Client: The target is a Myb/SANT-like domain-containing protein from Brassica, possibly just one domain of it: MGDQEGKIKNQYISWSPEETKTLLRLLVDGVNQNWTDASGKFNKLTVEQRILPELNKICGSKKTFSQYKNKTKILKKKHKGFVDLLRFSSGFGWDKDTKKFTAPNEVWNEYLQGHKKDTYLRDDTFEDFEDLEKVYGQNIAKGNNTVGTYKKTLTMKLRCFEVKWL

The starting binder is an antibody Fv, numbered sequentially along each chain: VH: EVQLVQSGAEVKKPGESLKISCKGSGYSSIFDQIGWVRQMPGKGLEWMGIINPYYGGTRYSPSFQGQVTISADKSITTAYLQWSSLKASDTAMYYCARITIDPQSYDLYWGQGTLVTVSS VL: DIVMTQTPLSSPVTLGQPASISCRSSQSLLWTQGDNRLSWLQQRPGQPPRLLIYKASNRASGVPDRFSGSGAGTDFTLKISRVEAEDVGVYYCMQSYSDPKTFGGGTKVEIK

This is the structural model for those sequences.
């Protein structure tokens, strides 16, 4: 039908799987470059001058800062769901092959008894979880209020994915 | 290399408070948790409770719920076990253990133990 | 709570002879990915516990191959093919299937 173009103007533009993966890779790289602020957020200048230009170049996209904010709100909510499971019980994990959170039935039943709207955590797959944890799980370094700069070696990037016991 | 270093032995009187520590070293993951285990003189091992030191969730074994407090300071990778008022029956060896509980990996490391003696 | 039952309570063994320790759980420890959440620990006299076997049958790093674990579901076995003097101590099974974690009552291995 020929009216798809007339409806696009009034709909939220979804992110393709490729766009989402690219965004998360760029955010992981930014965490490794210490581009986040004290609260673990990428400032608007960094997003507009580093993240989105590279995303749009790689994916052939025209994503804006407003679309970035909406997407990252959704991604943070997905990550929060897993954090809530880990806080509840040590019996929760994540299976990288099935892309699902795992636990014994009795652990799920105990959690969901008090969280009846969270059945999606048990039933759904979470393709991007590993990258979500890298971006939102822990902030190893602080950025500044300026545009993000490239200042880390590759060796330092490898260490930013793990919490080191001090 | 993962190490768990516990605070030193304690000699206390009934009614006193106490906080013992378990400091981790080496790499860890968000699936790592710190458990506390009691071993009374001449007895077996008893799981007291567990904490995720990064996200703060705790779970106690029922017989220890309300008897102790487990906490953590993620900035120095340290877990704590705390009593507000010790009893002579708290005399025991206390171990911390780091355990990874996920389908992709399994690690279990033990601290050296902290002997707590509570006597009048 | 998952109850873990070990037998025997004591296992006196002649040097160089095998030892076998049984652990039974009050419910299956079989995880959704097919592994059994059962560990075996060794506690030598005056020492903290040490991991020997995880997921029922996997030897931990640095554990001699004379130690082996087997079993599934509710029934598990630790075997020492030839007991050495340094194997004296108390052995525990431990489940990590659900909270709270629980231990068996222990089995004392000693040289007779």
């Amino acid at each position: 039908m020929g009216d798809q173009e007339g409806k696009i103007k009034n709909q939220y533009i979804s992110w393709s799987p490729e766009e989402t993966k690219t965004l998360l890779r760029l955010l992981v790289d930014g965490v490794n470059q210490n581009w986040t602020d004290a609260s673990g957020k990428f400032n608007k200048l960094t997003v507009e001058q580093r993240i989105l230009p590279e995303l749009n170049k790689i994916c052939g996209s025209k994503k804006t800062f407003s679309q970035y904010k909406n997407k990252t709100k959704i991604l943070k909510k997905k990550h929060k769901g897993f954090v809530d499971l880990l806080r509840f019980s040590s019996g929760f994990g994540w299976d990288k092959d099935t892309k699902k959170f795992t636990a014994p039935n009795e652990v799920w039943n105990e959690y969901l008894q008090g969280h009846k709207k969270d059945t999606y955590l048990r039933d759904d797959t979470f393709e991007d979880f590993e990258d979500l944890e890298k971006v939102y799980g822990q902030n190893i370094a602080k950025g500044n209020n300026t545009v993000g700069t490239y200042k880390k070696t590759l060796t330092m990037k490898l260490r930013c994915f793990e919490v080191k016991w001090l | 290399e993962v190490q768990l270093v516990q605070s030193g032995a304690e000699v206390k009187k009934p009614g006193e408070s106490l906080k013992i520590s378990c400091k981790g070293s080496g790499y860890s993951s968000i699936f790592d948790q710190i458990g506390w285990v009691r071993q009374m003189p001449g007895k077996g091992l008893e799981w007291m409770g567990i904490i995720n030191p990064y996200y703060g969730g705790t779970r106690y074994s029922p017989s220890f719920q309300g008897q102790v407090t487990i906490s953590a300071d993620k900035s120095i990778t340290t877990a704590y076990l705390q009593w507000s008022s010790l009893k002579a029956s708290d005399t025991a060896m206390y171990y911390c253990a780091r355990i990874t509980i996920d389908p992709q990996s399994y690690d279990l490391y033990w601290g050296q133990g902290t002997l707590v003696t509570v006597s009048s | 709570d998952i109850v873990m039952t070990q037998t025997p309570l004591s296992s006196p063994v002649t040097l160089g002879q095998p030892a076998s320790i049984s652990c039974r759980s009050s419910q299956s420890l079989l995880w959704t990915q097919g592994d059994n959440r059962l560990s075996w620990l060794q506690q030598r006299p005056g020492q903290p516990p040490r991991l020997l076997i995880y997921k029922a049958s996997n030897r931990a790093s640095g554990v001699p191959d004379r130690f082996s674990g087997s079993g599934a579901g509710t029934d598990f076995t630790l075997k020492i093919s030839r007991v050495e003097a340094e194997d004296v101590g108390v052995y525990y099974c431990m489940q990590s299937y659900s909270d709270p974690k629980t231990f068996g009552g222990g089995t004392k291995v000693e040289i007779k």

Where is the site?

Consultant: It centers on the target's S89–F92 loop and G93–D95 strand, with nearby helices and the surface around P104. I label binder residues heavy or light; all others are the target's. Every structure and binding effect here, however plausible, is computed rather than measured.

Client: Is the effect of heavy Q33Y with heavy Y55M on affinity positive, negative, or null?

Consultant: Positive, by prediction, so this design becomes the incumbent. In CDR-H1, heavy Q33 only rests against S90, whereas tyrosine also contacts S89 and hydrogen-bonds to the backbone of L86 and S89. In CDR-H2, heavy M55 keeps contact with V83 and L86 and reaches F129, but gives up a hydrogen bond to E133. The pose shifts, and this comparison cannot separate the mutations.

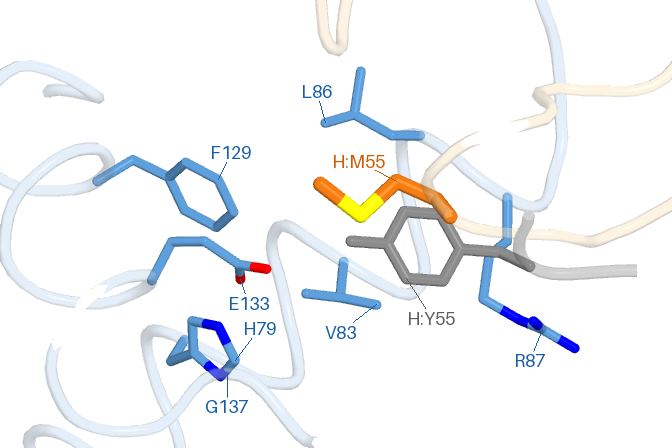
Heavy Y55M near V83, L86, F129 and E133, with the old side chain gray, the new one orange and target residues blue. The close-ups each come from a single predicted structure, whose polar contacts are dashed; some don't hold up in repeat predictions, and the text doesn't count them.

Client: Would heavy Y33Q alone make the binder better?

Consultant: Probably not; it looks far worse, with no reliable predicted pose. This isolates heavy Y33: glutamine can hydrogen-bond too, but apparently cannot replace the ring's reach and packing along L86, S89 and S90.

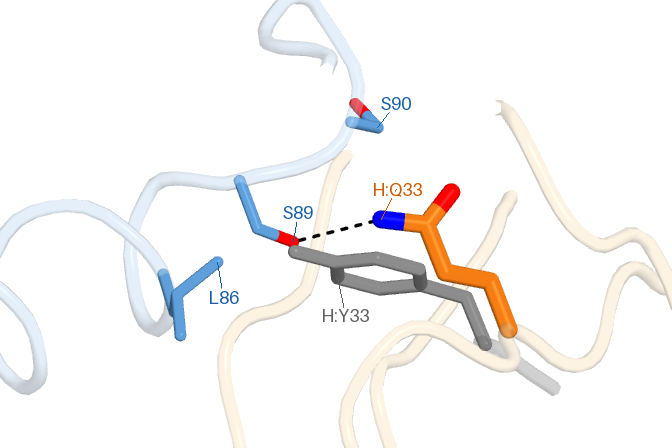
Heavy Y33Q beside target L86, S89 and S90.

Client: How does heavy S29Y with heavy D102N compare with the incumbent in affinity?

Consultant: The predictions match closely, so the incumbent stays. Neither original residue has a steady contact. Heavy Y29 in CDR-H1 now meets F161, and heavy N102 in CDR-H3 meets W165, but added contact brings no evident gain.

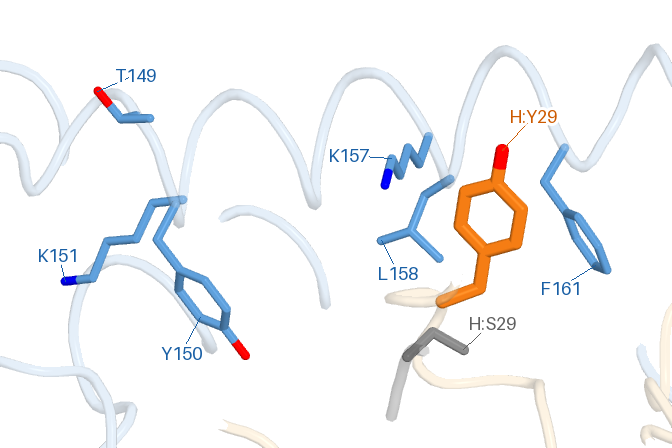
Heavy S29Y near target Y150, K157 and F161.

Client: Is the effect of light W31N with light D99T positive, negative, or null?

Consultant: Strongly negative in the prediction, which yields no dependable pose. Light W31 in CDR-L1 normally lies against F92, A103 and P104, while light D99 in CDR-L3 hydrogen-bonds to S89 and S90. Losing either the broad ring or the carboxylate could be responsible.

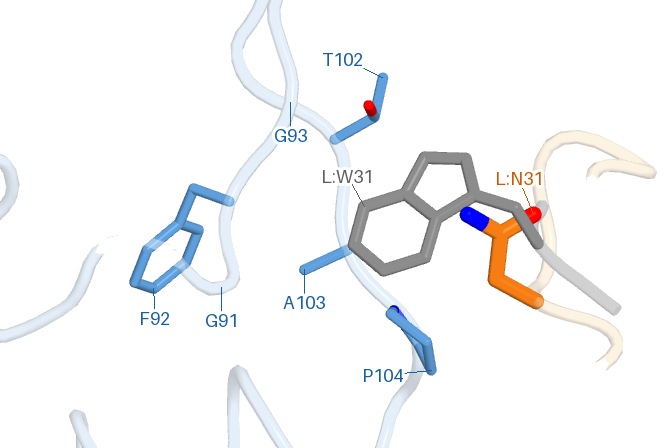
Light W31N on the incumbent's pose, near target F92, A103 and P104.

Client: Would heavy Y33R with heavy G57A improve the binder?

Consultant: Probably not; it looks much worse, and its placement is uncertain. Flexible, charged arginine probably cannot reproduce the tyrosine's fit against S89 and S90. Heavy G57 in CDR-H2 only grazes R87, though alanine there may also cost something.

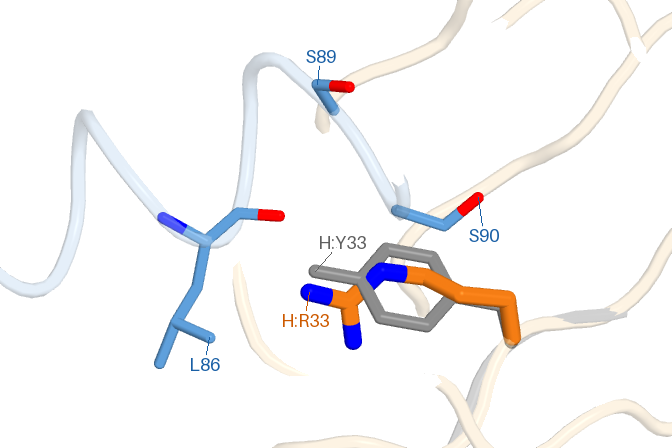
Heavy Y33R on the incumbent's pose, beside target L86, S89 and S90.

Client: How does light Q33S with light K101T compare?

Consultant: It is predicted to fall far short, without a settled pose. In the incumbent, light Q33 in CDR-L1 hydrogen-bonds to D95, and light K101 in CDR-L3 to the side chain and backbone of S90. The replacements remain polar but may be too short to reach.

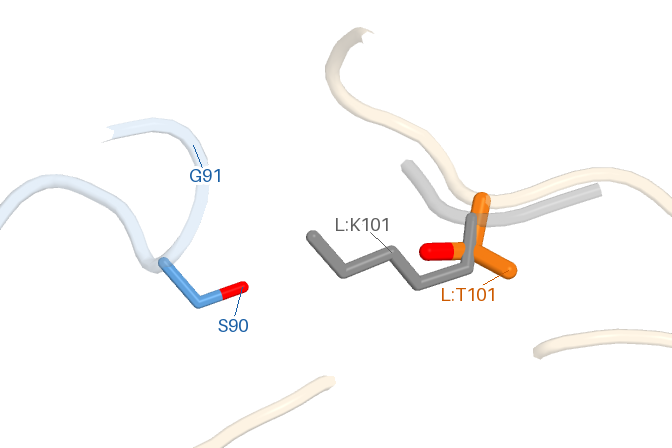
Light K101T on the incumbent's pose, beside target S90 and G91.

Client: Is light R37L with light D99K positive, negative, or null for affinity?

Consultant: Predicted to be very negative, with no trustworthy arrangement. Light R37 in CDR-L1 merely brushes G93. Light D99 accepts hydrogen bonds from the S89–S90 stretch, which a lysine side chain cannot do. That makes the charge reversal a suspect, though it is not isolated.

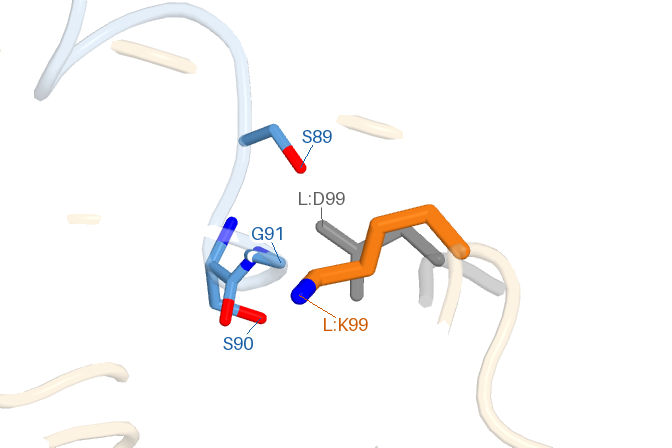
Light D99K on the incumbent's pose, near target S89, S90 and G91.

Client: Would heavy Y33R with light Y97A make it better?

Consultant: Probably not; it looks far worse and cannot be placed reliably. Besides heavy Y33, it removes a CDR-L3 tyrosine that sits against P104 and hydrogen-bonds to E106. Alanine offers neither ring nor hydroxyl.

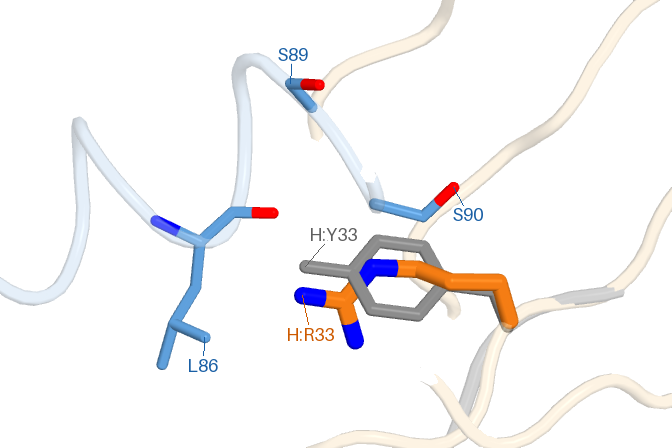
Heavy Y33R overlaid on the incumbent's pose, with target L86, S89 and S90.

Client: How does heavy G57L with light Y97M measure up?

Consultant: Far below the incumbent in predicted affinity, with the pose unresolved. Methionine might still cover P104, but lacks the hydroxyl for E106. Leucine at heavy 57 might crowd R87 or strain a loop suited to glycine.

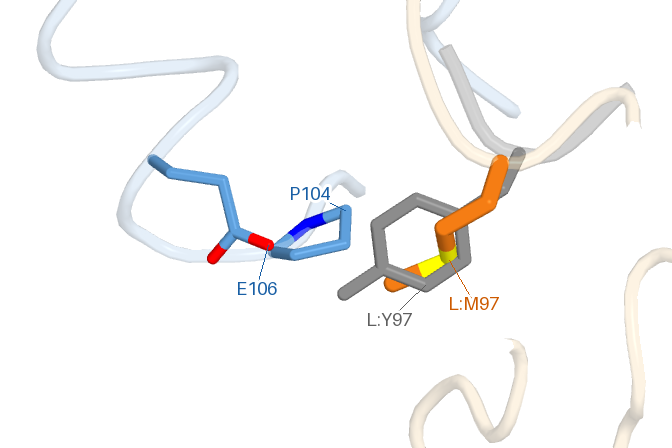
Light Y97M on the incumbent's pose, beside target P104 and E106.

Client: Is the effect of heavy Q104W positive, negative, or null?

Consultant: About null, as computed, so it is not kept. Either residue at this CDR-H3 position leans on K96. The pose shifts, and light K101 loses its bond to the S90 backbone; the larger ring seems to buy nothing overall.

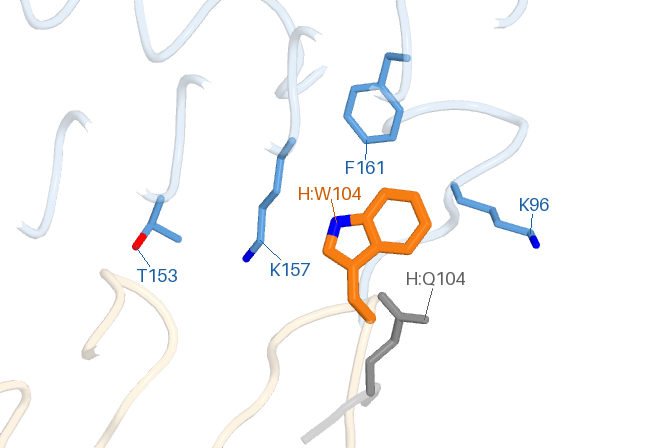
Heavy Q104W near target K96, K157 and F161.

Client: Would heavy M55E improve the binder?

Consultant: Probably not; it looks far worse, with no convincing pose. Methionine nestles among V83, L86 and F129. Glutamate would put a negative charge on that hydrophobic patch, close to E133, which plausibly explains the loss.

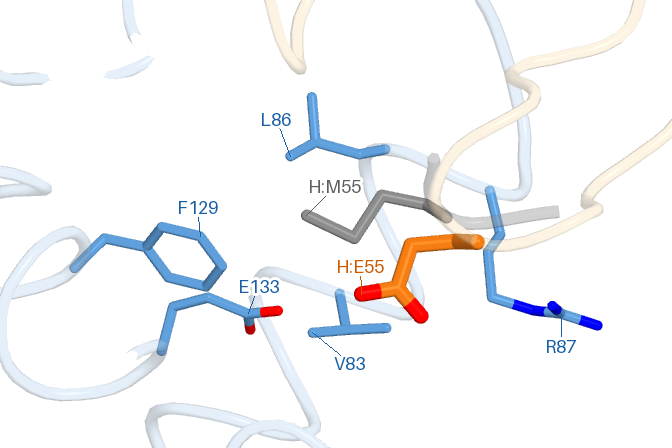
Heavy M55E on the incumbent's pose, near target V83, L86, F129 and E133.

Client: How does heavy Y33N with heavy G56W compare with the incumbent?

Consultant: It falls far short in the prediction, and no clear pose emerges. Asparagine is probably too short for the tyrosine's bonds to the target backbone. Heavy G56 in CDR-H2 scarcely meets R87, and a bulky tryptophan may distort that loop.

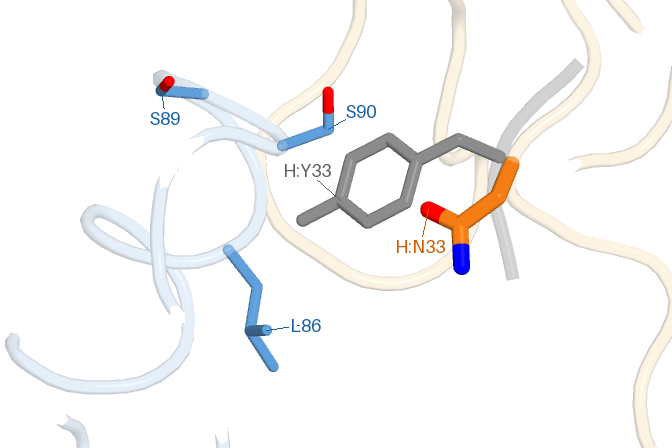
Heavy Y33N on the incumbent's pose, beside target L86, S89 and S90.

Client: Is heavy M55Y with heavy D102V positive, negative, or null?

Consultant: Predicted positive, making this the new incumbent. The restored heavy Y55 gives up F129 but regains the E133 hydrogen bond while covering V83, L86 and R87. Heavy V102 settles against W94 and K96, where aspartate has no steady partner. As the pose shifts, heavy Q104 gains a bond to D95, and heavy R59 loses its salt bridge to E110. Either mutation, or both, could supply the benefit.

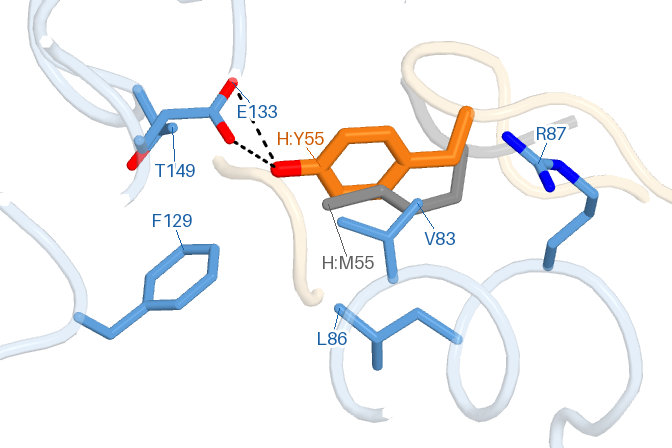
Heavy M55Y, with the old binder laid onto the new pose, near target V83, L86, R87 and E133.

Client: Would heavy S28T make the binder better?

Consultant: Probably not; it looks worse, so serine stays. In CDR-H1, heavy S28 only skims Y150 and K157, and threonine has no steady contact. The modelled pose is different, but these contacts do not explain the decline.

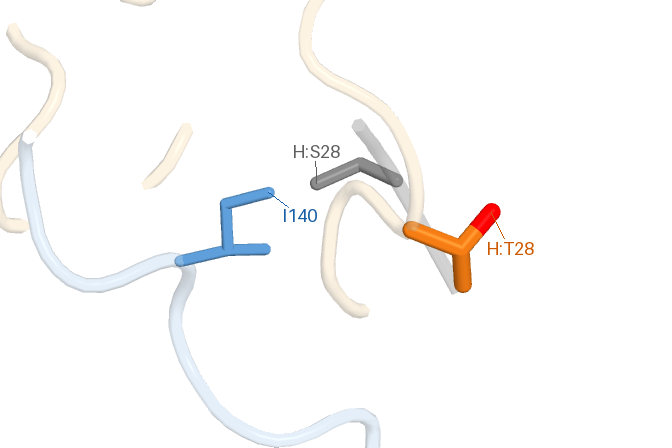
Heavy S28T, with the old binder laid onto the new pose, near target I140.

Client: How does heavy P103I compare in affinity?

Consultant: It is predicted to outperform the incumbent, and replaces it. Heavy P103 in CDR-H3 hardly reaches W94. Isoleucine lies along G93, W94 and D95 and makes a backbone-to-backbone hydrogen bond with W94. Proline lacks a backbone NH and restricts the loop, so replacing it plausibly lets CDR-H3 pair with the target strand. In the shifted pose, heavy Q104 gains a bond to D97, while light Q33 loses its bond to D95.

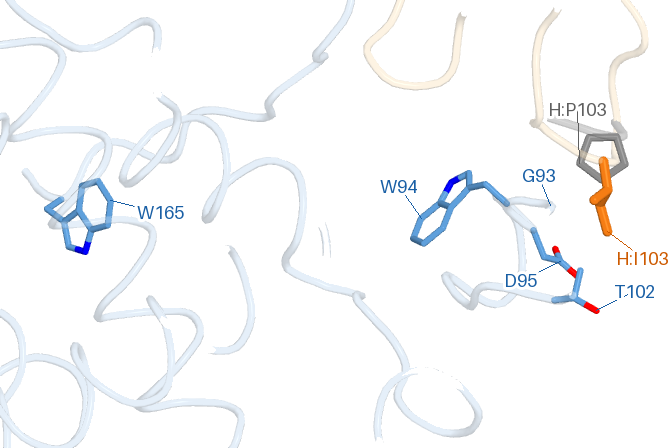
Heavy P103I beside target G93, W94 and D95.

Client: Is heavy Y55D with heavy Q104Y positive, negative, or null?

Consultant: Sharply negative by prediction, with no credible pose. Aspartate removes the ring from V83 and L86 and brings a like charge toward E133, echoing heavy M55E. Tyrosine may also disrupt heavy Q104's hydrogen bonds to D95, D97 and the K96 backbone.

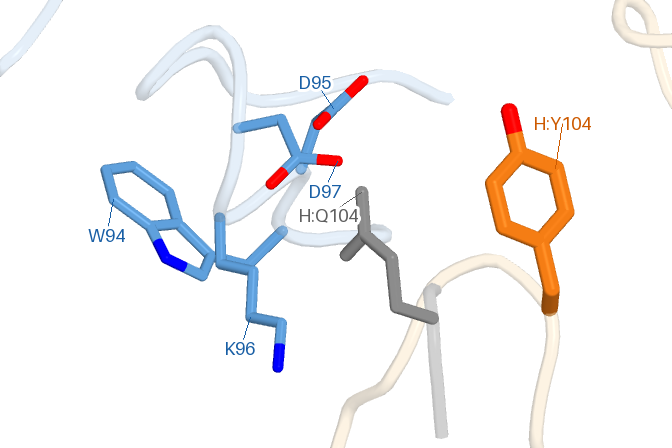
Heavy Q104Y on the incumbent's pose, near target D95, K96 and D97.

Client: Which design is best overall?

Consultant: The one carrying heavy Q33Y, heavy D102V and heavy P103I, with heavy 55 back to tyrosine. It is predicted to bind far better than the start, with a confidently modelled interface: VH: EVQLVQSGAEVKKPGESLKISCKGSGYSSIFDYIGWVRQMPGKGLEWMGIINPYYGGTRYSPSFQGQVTISADKSITTAYLQWSSLKASDTAMYYCARITIVIQSYDLYWGQGTLVTVSS VL: DIVMTQTPLSSPVTLGQPASISCRSSQSLLWTQGDNRLSWLQQRPGQPPRLLIYKASNRASGVPDRFSGSGAGTDFTLKISRVEAEDVGVYYCMQSYSDPKTFGGGTKVEIK

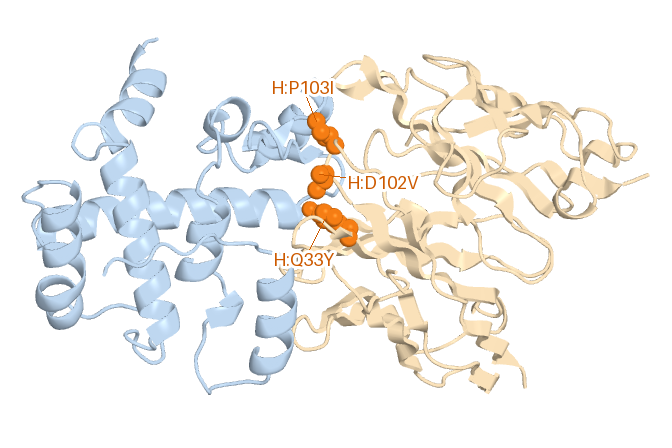
The whole final complex, with the target pale blue, the binder pale orange and side chains that differ from the start as orange spheres.

Client: What does this target want from a binder?

Consultant: The predictions favor tyrosine at heavy 33, reaching the backbone of L86 and S89, and isoleucine over proline at heavy 103, pairing with W94. Single mutations support both. Heavy 55 suits a large, uncharged side chain, tyrosine or methionine, over V83 and L86. Valine at heavy 102 is favored as part of a pair, and glutamine at heavy 104 supplies hydrogen bonds around D95–D97.

They also favor keeping the aromatic light W31 and light Y97 around P104, and the hydrogen-bonding light D99 and light K101 at S90, though that evidence comes from paired mutations. They argue against acids at heavy 55, replacing heavy Y33, and threonine at heavy 28. The glycines at heavy 56 and 57 are safest left alone, although their own contributions remain unresolved.